The target is an FeS cluster biogenesis domain-containing protein from Eubacteriales.

Target sequence: MSIELTQAAKDQLDKMLSDDRYMRIALNKTGCCNFTLDFYVDRMRSKDELIDVDGYGFLISELEKPILDSVVKIDYGRKGIFKDFRAVMR

Starting nanobody, numbered sequentially along the chain: QVQLQESGGGLVQPGGSLRLSCTASESNVPLVYMGWYRQISGKERELVARIISAKGKTDYSDSVKGRFTITRDNTKNTVYLQMNSLKRGDTAVYYCNAMLYRSGRFQLIWGQGTQVTVSS

Co-folded model of the target and the binder:
């Protein structure tokens, strides 16, 4: 997969990540049959796949793979009253 | 709301073929992927095949690789599952599913299911 990080995303990842910590991308259920794509710092587990996204390590499971094939880039910016990571879909 | 309509199931002898189809009810649906899961009696649903809308990439379970083919008709929001060299172990209810994306949110939808029975 060919996903780019914006400079804002890279700057934030540089602040958040440390040794043995990676950014997890996870489908989070928000209701019956509804999901969001969430980003948070986590450690690698045995069933995780570690992928390289523009020089940074991200953790995913089988659930996120088909969605990430449609992601163009990952940005960091306004999400309501907070800033957070978000995927930009094709 | 978007609904999925499956068709094409039925009874077939081992070694035979069937073709399933699944159509999304609206043509302007922002689909991330469409595909097929199956539920063998007494087991959990398992992936059979899916196709990623943006790139046309396909994923298959190991148990069906080389025998099943998923294709898509983008003009009709329809996917097809060509099932060749069917085995008794392929007997299951086959469910179409689709992942939608709109305004930062994903929605997984399922069809009603269609029975495929492989028996002599």
């Amino acid at each position: 997969m060919s996903i780019e990080l914006t400079q804002a995303a890279k700057d934030q990842l540089d602040k958040m990540l440390s040794d043995d910590r990676y950014m997890r991308i996870a489908l989070n259920k928000t209701g019956c049959c509804n999901f969001t794509l969430d980003f948070y710092v986590d450690r690698m587990r045995s069933k995780d796949e570690l992928i390289d996204v523009d020089g940074y390590g991200f953790l995913i499971s089988e659930l996120e793979k088909p969605i990430l094939d449609s992601v163009v880039k990952i940005d960091y910016g306004r999400k309501g009253i907070f800033k957070d990571f978000r995927a930009v879909m094709r | 709301q978007v609904q999925l309509q499956e068709s094409g199931g039925g009874l077939v002898q081992p070694g035979g073929s069937l073709r399933l189809s699944c159509t999304a009810s609206e043509s302007n649906v922002p689909l991330v992927y469409m595909g097929w899961y199956r539920q063998i009696s007494g087991k959990e649903r398992e992936l059979v095949a899916r196709i990623i809308s943006a790139k046309g990439k396909t994923d298959y379970s190991d148990s069906v690789k080389g025998r099943f083919t998923i294709t898509r008709d983008n003009t009709k929001n329809t996917v097809y599952l060509q099932m060749n060299s069917l085995k008794r172990g392929d007997t299951a209810v086959y469910y179409c599913n689709a992942m939608l994306y709109r305004s930062g949110r994903f929605q997984l939808i399922w069809g009603q299911g269609t029975q495929v029975t492989v028996s002599s």

All structures here, and every judgment that an edit strengthens, weakens or preserves binding, come from computation rather than measurement.

Round 1 makes the edit Leu108Ala in the binder's CDR3, where the leucine forms a backbone-to-backbone hydrogen bond with target Cys33. The predicted outcome is a large decline from the starting design, which remains the reference. The variant has no reliable pose. Alanine offers the same backbone groups, so the leucine side chain may help hold the loop in place.

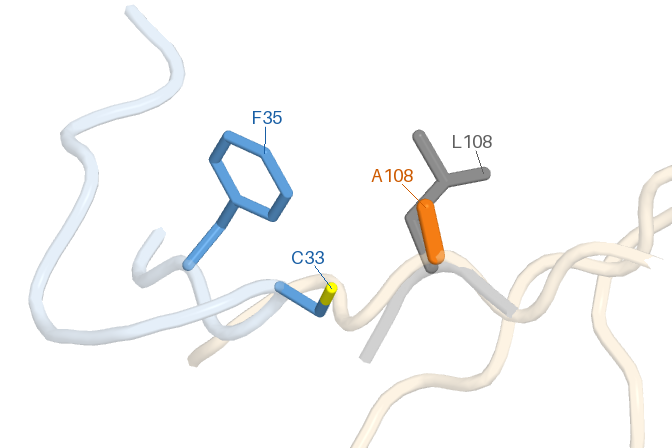
Leu108Ala, laid onto the earlier pose beside target Cys33 and Phe35, with old side chains gray, new ones orange and target residues blue. In every panel, a dashed line is a polar contact in that particular model; the description keeps to bonds found in a majority of the models.

Round 2 tries Gln107Trp/Leu108Tyr, replacing a glutamine that grazes target Cys33 and Asn34 along with the same leucine. This variant is predicted to be a weaker binder than the reference, and its placement is uncertain. Adjacent aromatic rings may crowd the loop, but their effects cannot be separated.

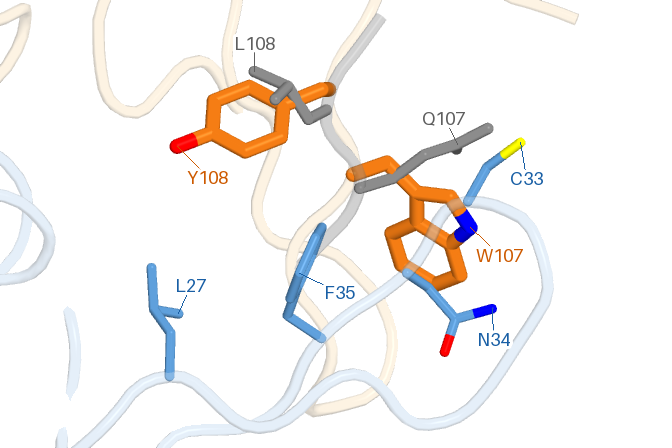
Gln107Trp/Leu108Tyr with target Leu27, Cys33, Asn34 and Phe35.

Round 3 turns to CDR2 with Arg50Glu, at a residue that rests against target Pro66. In summary, the prediction is a major setback. No dependable pose emerges. Reversing the charge may bring an acid too close to target Glu62 and Asp69.

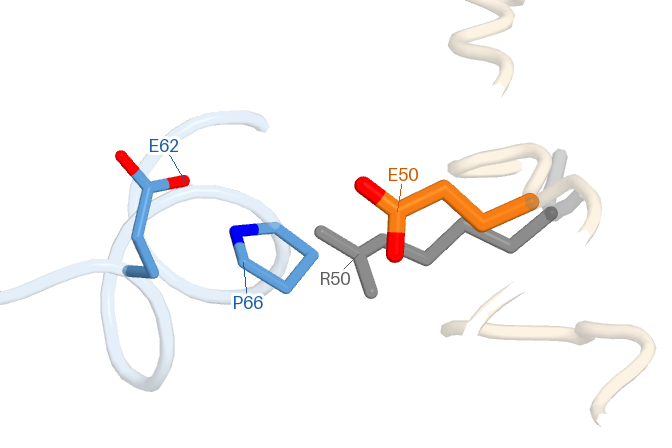
Arg50Glu, laid onto the earlier pose, with target Glu62 and Pro66.

Round 4 tests Ile52Met, where the CDR2 isoleucine lies against target Pro66 and Asp69. The edit is flagged for a large predicted loss of affinity. The model cannot place the variant with confidence, though a long, flexible chain may fit here less well than a compact, branched one.

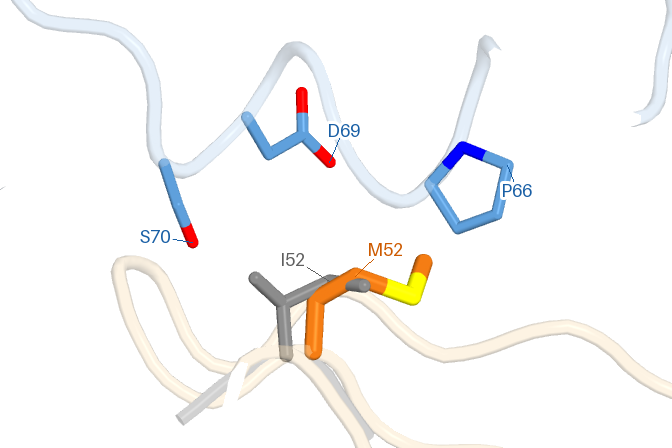
Ile52Met with target Pro66, Asp69 and Ser70.

Round 5 introduces Phe106Ile in CDR3. The phenylalanine contacts target Leu27, Phe35, Thr36, Leu37, Ile67 and Met89, and its backbone hydrogen-bonds to that of Phe35. With this edit, predicted binding comes out about equal to the reference, which is kept. The pose differs, however: Ile106 touches target Leu50, Asp52, Tyr56 and Gly57 and pairs with the backbone of Gly55. The tie therefore does not show that isoleucine can fill the original site.

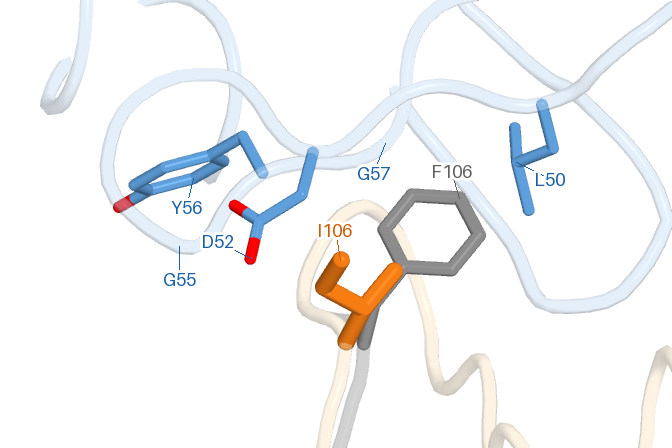
Phe106Ile, with the old binder laid onto the new pose, beside target Leu50, Asp52, Gly55, Tyr56 and Gly57.

Round 6 tries Ile52Thr, again at the residue touching target Pro66 and Asp69. The computed annotation is affinity-enhancing, and the variant becomes the reference. Threonine keeps those contacts and adds a hydrogen bond to Asp69. Binder Ala54 now touches Asp69 too, binder Lys55 gains hydrogen bonds to Asp69 and target Ser2, and binder Asp59 no longer sits close to Asp69's like charge. Threonine probably works by retaining the branched shape while offering the carboxylate a hydroxyl.

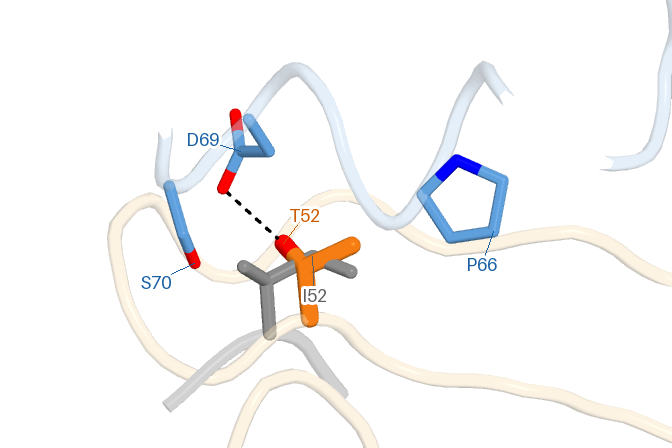
Ile52Thr with target Pro66, Asp69 and Ser70.

Round 7 changes CDR2 by Lys55His/Lys57Asn. Both lysines lie against target Asp69: Lys55 hydrogen-bonds to it and to target Ser2, while Lys57 forms a salt bridge with it. The predicted outcome is an improvement, and both edits enter the reference. His55 gives up Ser2 but bonds to Asp69's side chain and backbone, and Asn57 replaces the salt bridge with a hydrogen bond. Shorter, less flexible donors may hold this aspartate more precisely, although neither edit can be credited alone.

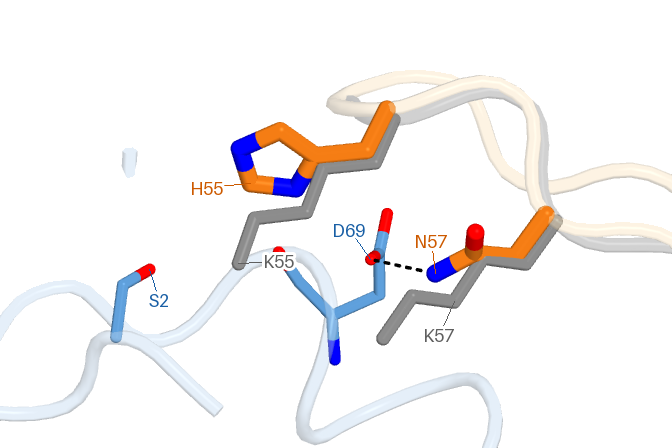
Lys55His/Lys57Asn with target Ser2 and Asp69.

Round 8 applies Thr52Asn/Asn57Ile. Both old residues hydrogen-bond to target Asp69, and the threonine also touches target Pro66. The variant is predicted to bind far more weakly than the reference. Asn52 leaves Pro66 and bonds to target Ser70 instead, while Ile57 merely rests against Asp69. Binder His55 gains a bond to target Arg90 but loses part of its bonding to Asp69, and binder Ala54 loses touch with that aspartate. The likely cost is a carboxylate stripped of polar partners.

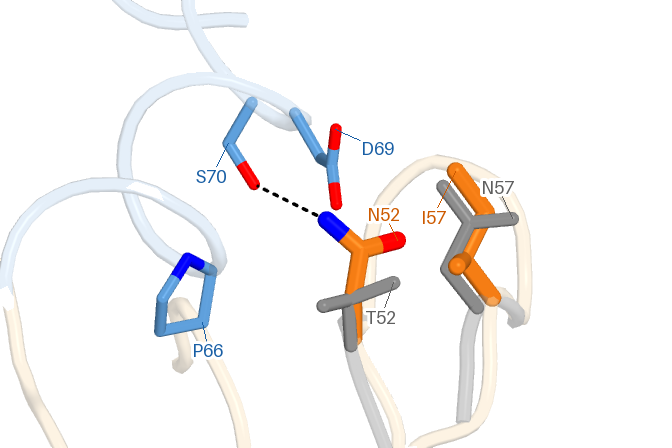
Thr52Asn/Asn57Ile with target Pro66, Asp69 and Ser70.

Round 9 tests Leu108Ile, at the CDR3 residue paired with the backbone of target Cys33. The predicted result amounts to a setback. Isoleucine keeps the backbone bond and reaches target Phe35, but binder Met99 loses its contact with that ring. Branching closer to the backbone may disturb the local packing.

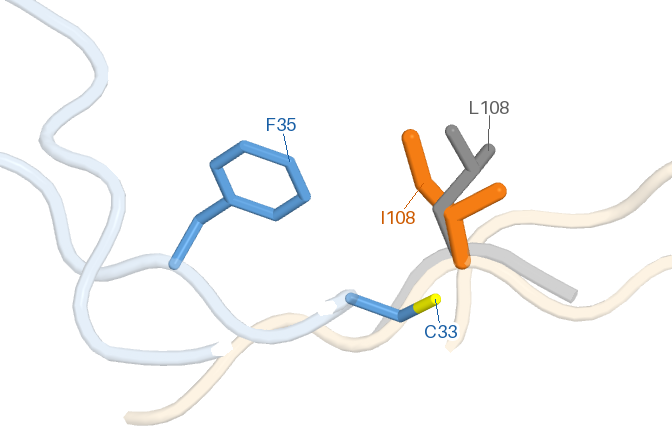
Leu108Ile with target Cys33 and Phe35.

Round 10 makes the edits Phe106Tyr/Leu108Trp. The phenylalanine occupies the largely hydrophobic patch around target Phe35, Leu37, Ile67 and Met89, and the leucine bonds to target Cys33. The pair is flagged for a steep predicted drop in affinity, with no trustworthy pose. A hydroxyl in a nonpolar site, the bulk of tryptophan, or both could be responsible.

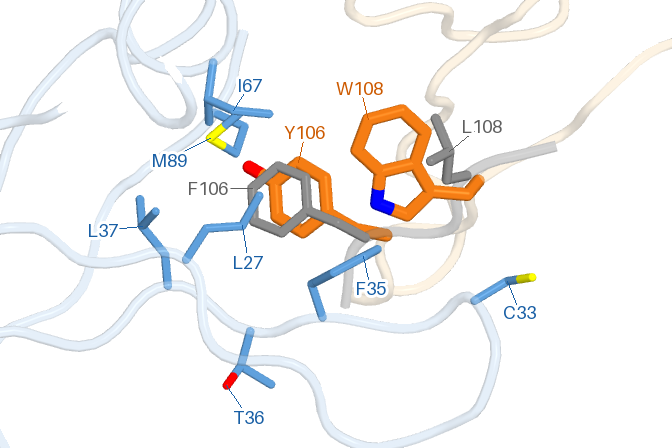
Phe106Tyr/Leu108Trp, laid onto the earlier pose, with target Leu27, Cys33, Phe35, Thr36, Leu37, Ile67 and Met89.

Round 11 repeats Leu108Ala on the current reference, where the leucine still pairs with target Cys33. Predicted binding comes out much weaker. This time the backbone bond is visibly retained, so the contacts do not explain the loss. A supporting role for the leucine side chain remains plausible.

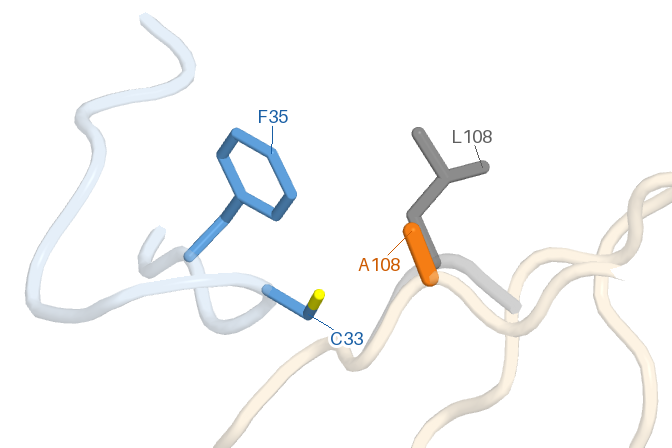
Leu108Ala with target Cys33 and Phe35.

Round 12 moves to CDR1 with Tyr33Pro, replacing a ring that leans on target Pro66. The edit is annotated as strongly affinity-reducing in the prediction, and the pose is unresolved. Proline removes both the aromatic surface and a backbone NH, so it could harm either the contact or the nanobody's own structure.

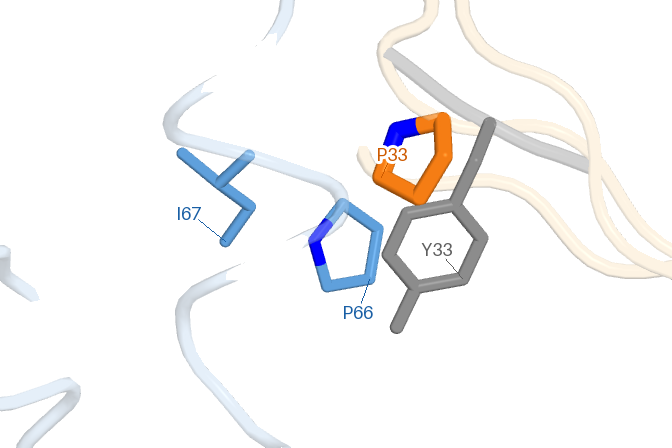
Tyr33Pro with target Pro66 and Ile67.

Round 13 introduces Gln107Pro, at the CDR3 glutamine that only brushes target Cys33 and Asn34. The predicted outcome is essentially no change, and the reference stands. Proline settles against Asn34, and binder Leu108 gains contact with target Phe35. The glutamine side chain apparently contributes little, and the loop seems to tolerate a constrained backbone here.

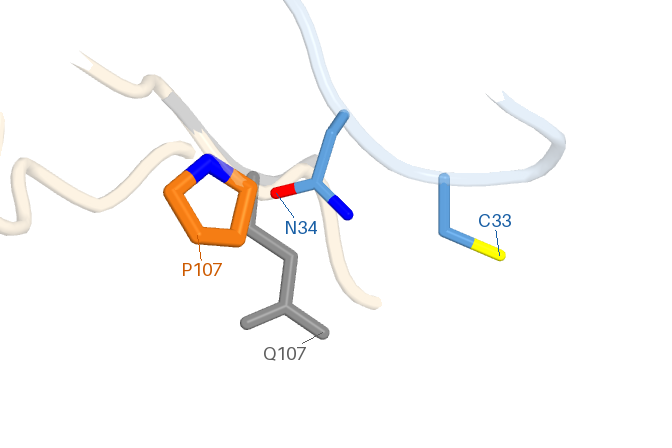
Gln107Pro with target Cys33 and Asn34.

Round 14 tries Phe106Leu, at the residue spanning the patch from target Leu27 and Phe35 to Ile67 and Met89. This variant is predicted to be a much weaker binder, and it has no convincing pose. Since isoleucine did not preserve the original pose either, the site probably needs a broad, flat ring as well as hydrophobicity.

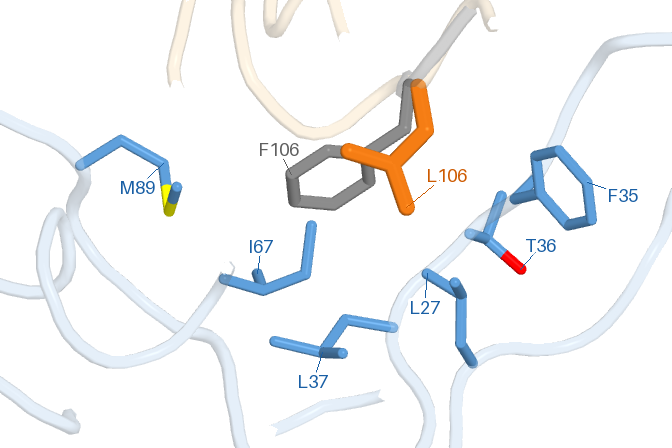
Phe106Leu, laid onto the earlier pose, with target Leu27, Phe35, Thr36, Leu37, Ile67 and Met89.

Round 15 tests Ala54Pro, where the CDR2 alanine touches target Asp69. Overall, the change is predicted to be neutral and is not kept. Proline contacts Asp69 and target Arg90, and the backbone of binder Ser53 bonds to target Ser70, but binder His55 loses its bond to Asp69's backbone. The gains and the loss may cancel.

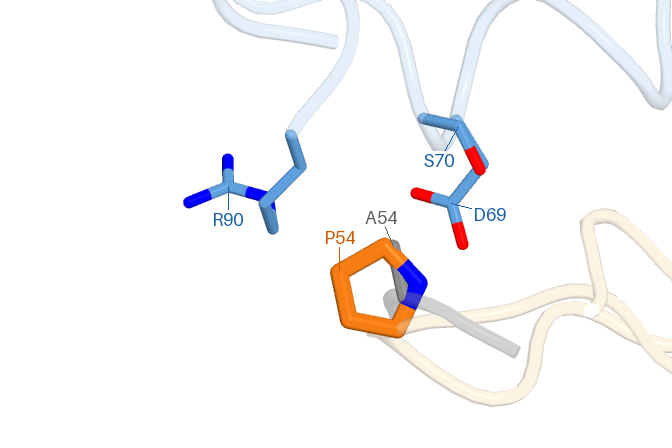
Ala54Pro with target Asp69, Ser70 and Arg90.

Round 16 applies Arg105Gln to a CDR3 residue that makes only glancing contact with target Phe35. The edit is flagged for a predicted gain in affinity and joins the reference. Glutamine forms a hydrogen bond with target Thr30. A shorter side chain with a defined partner probably serves better than a long, charged one with little to do.

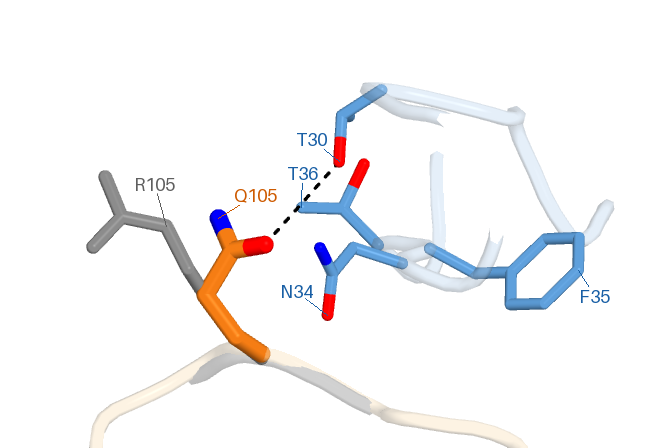
Arg105Gln with target Thr30, Asn34, Phe35 and Thr36.

Round 17 combines Val32Met/Arg50Phe. The CDR1 valine sits against target Ile67 and the arginine against target Pro66. With these edits, predicted binding comes out far weaker than for the reference. Met32 leaves Ile67 and only skims target Ser70 and Met89, while Phe50 keeps Pro66. Binder Asp59 trades its proximity to target Glu62 for a salt bridge with target Lys65, and binder Met99 and Phe106 gain contact with target Ile67 and Leu27, respectively. Losing valine's snug fit may matter, but either edit could be the cause.

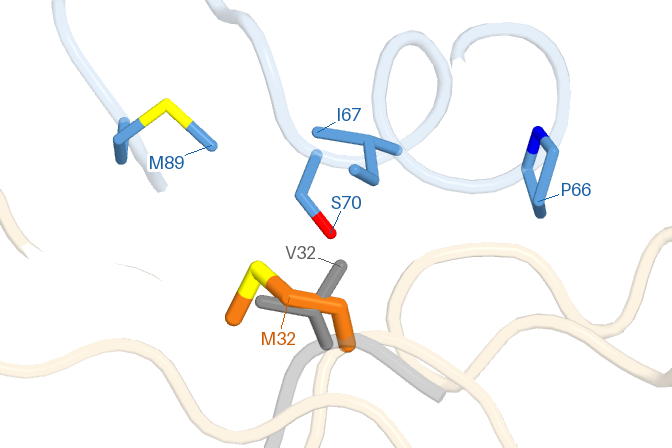
Val32Met with target Pro66, Ile67, Ser70 and Met89.

Round 18 tries Arg50Phe/Ala54Ser, replacing the arginine on target Pro66 and the alanine that now touches target Asp69 and Arg90. The computed annotation is sharply affinity-reducing. Phe50 keeps Pro66, while Ser54 keeps Asp69, loses Arg90 and bonds to target Ser70. Binder Tyr33 reaches target Ile67, and binder Asp59 again swaps target Glu62 for Lys65. These mostly favorable contacts do not explain the decline. Phe50 is suspect because it appears in both this round and the previous one, though it is never tested alone.

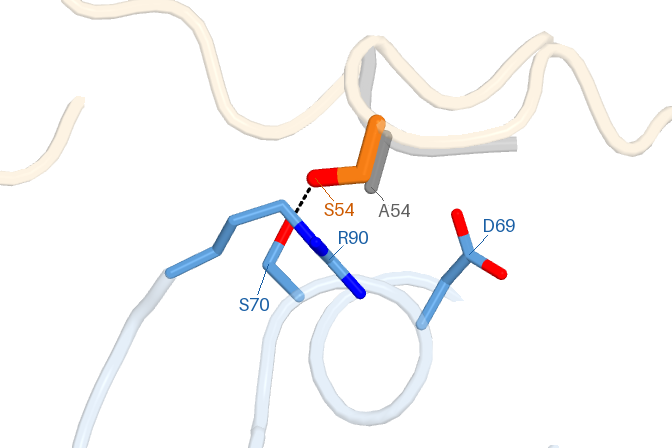
Ala54Ser with target Asp69, Ser70 and Arg90.

Round 19 makes the edits Arg50Leu/Gln105Glu, at the residues that touch target Pro66 and hydrogen-bond to target Thr30. The predicted outcome is no appreciable change, so the reference is retained. Leu50 keeps Pro66, and Glu105 keeps the Thr30 bond while adding contact with target Asn34. A positive charge at binder position 50 thus seems dispensable, although the two edits could be offsetting each other.

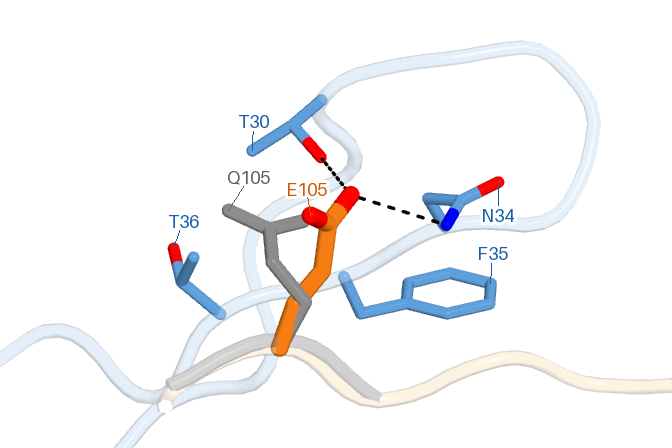
Gln105Glu with target Thr30, Asn34, Phe35 and Thr36.

The best design overall is the reference from round 16, carrying Ile52Thr/Lys55His/Lys57Asn/Arg105Gln. It is predicted to bind far better than the starting nanobody, and its interface is modelled with confidence.

Final sequence: QVQLQESGGGLVQPGGSLRLSCTASESNVPLVYMGWYRQISGKERELVARITSAHGNTDYSDSVKGRFTITRDNTKNTVYLQMNSLKRGDTAVYYCNAMLYRSGQFQLIWGQGTQVTVSS

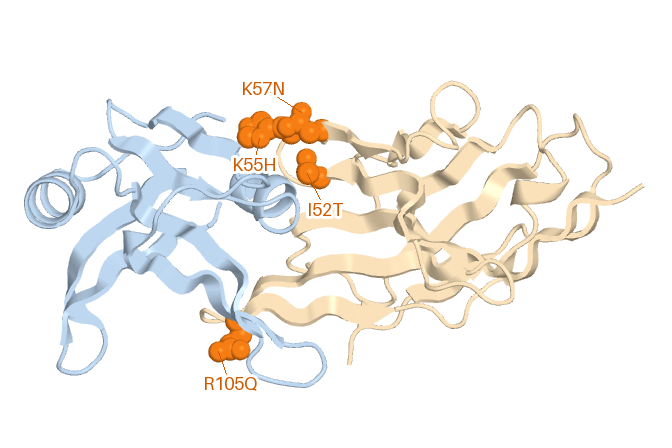
The whole final complex, with the target pale blue, the binder pale orange and the side chains that differ from the start as orange spheres.

The predictions favor a binder that surrounds target Asp69 with compact hydrogen-bond donors. In CDR2, that means a small, branched, polar threonine at position 52, with histidine at 55 and asparagine at 57 preferred as a pair over lysines. They disfavor methionine at 52 and combinations that withdraw hydrogen bonds from the aspartate.

In CDR3, the predictions favor Phe106 on the patch formed by target Phe35, Thr36, Leu37, Ile67 and Met89, with binder Tyr101 also covering Met89. Binder Phe106 and Leu108 pair with the backbones of target Phe35 and Cys33, and both side chains are best preserved: no replacement at 106 holds the original pose with confidence, and every variant at 108 is predicted to bind more weakly. Binder position 105 suits a mid-length polar residue that reaches target Thr30.

Around target Pro66 and Ile67, the predictions support keeping binder Val32, Tyr33 and Arg50, and avoiding proline at 33 and glutamate or, less certainly, phenylalanine at 50. Binder positions 54 and 107 each accept proline, with no predicted benefit.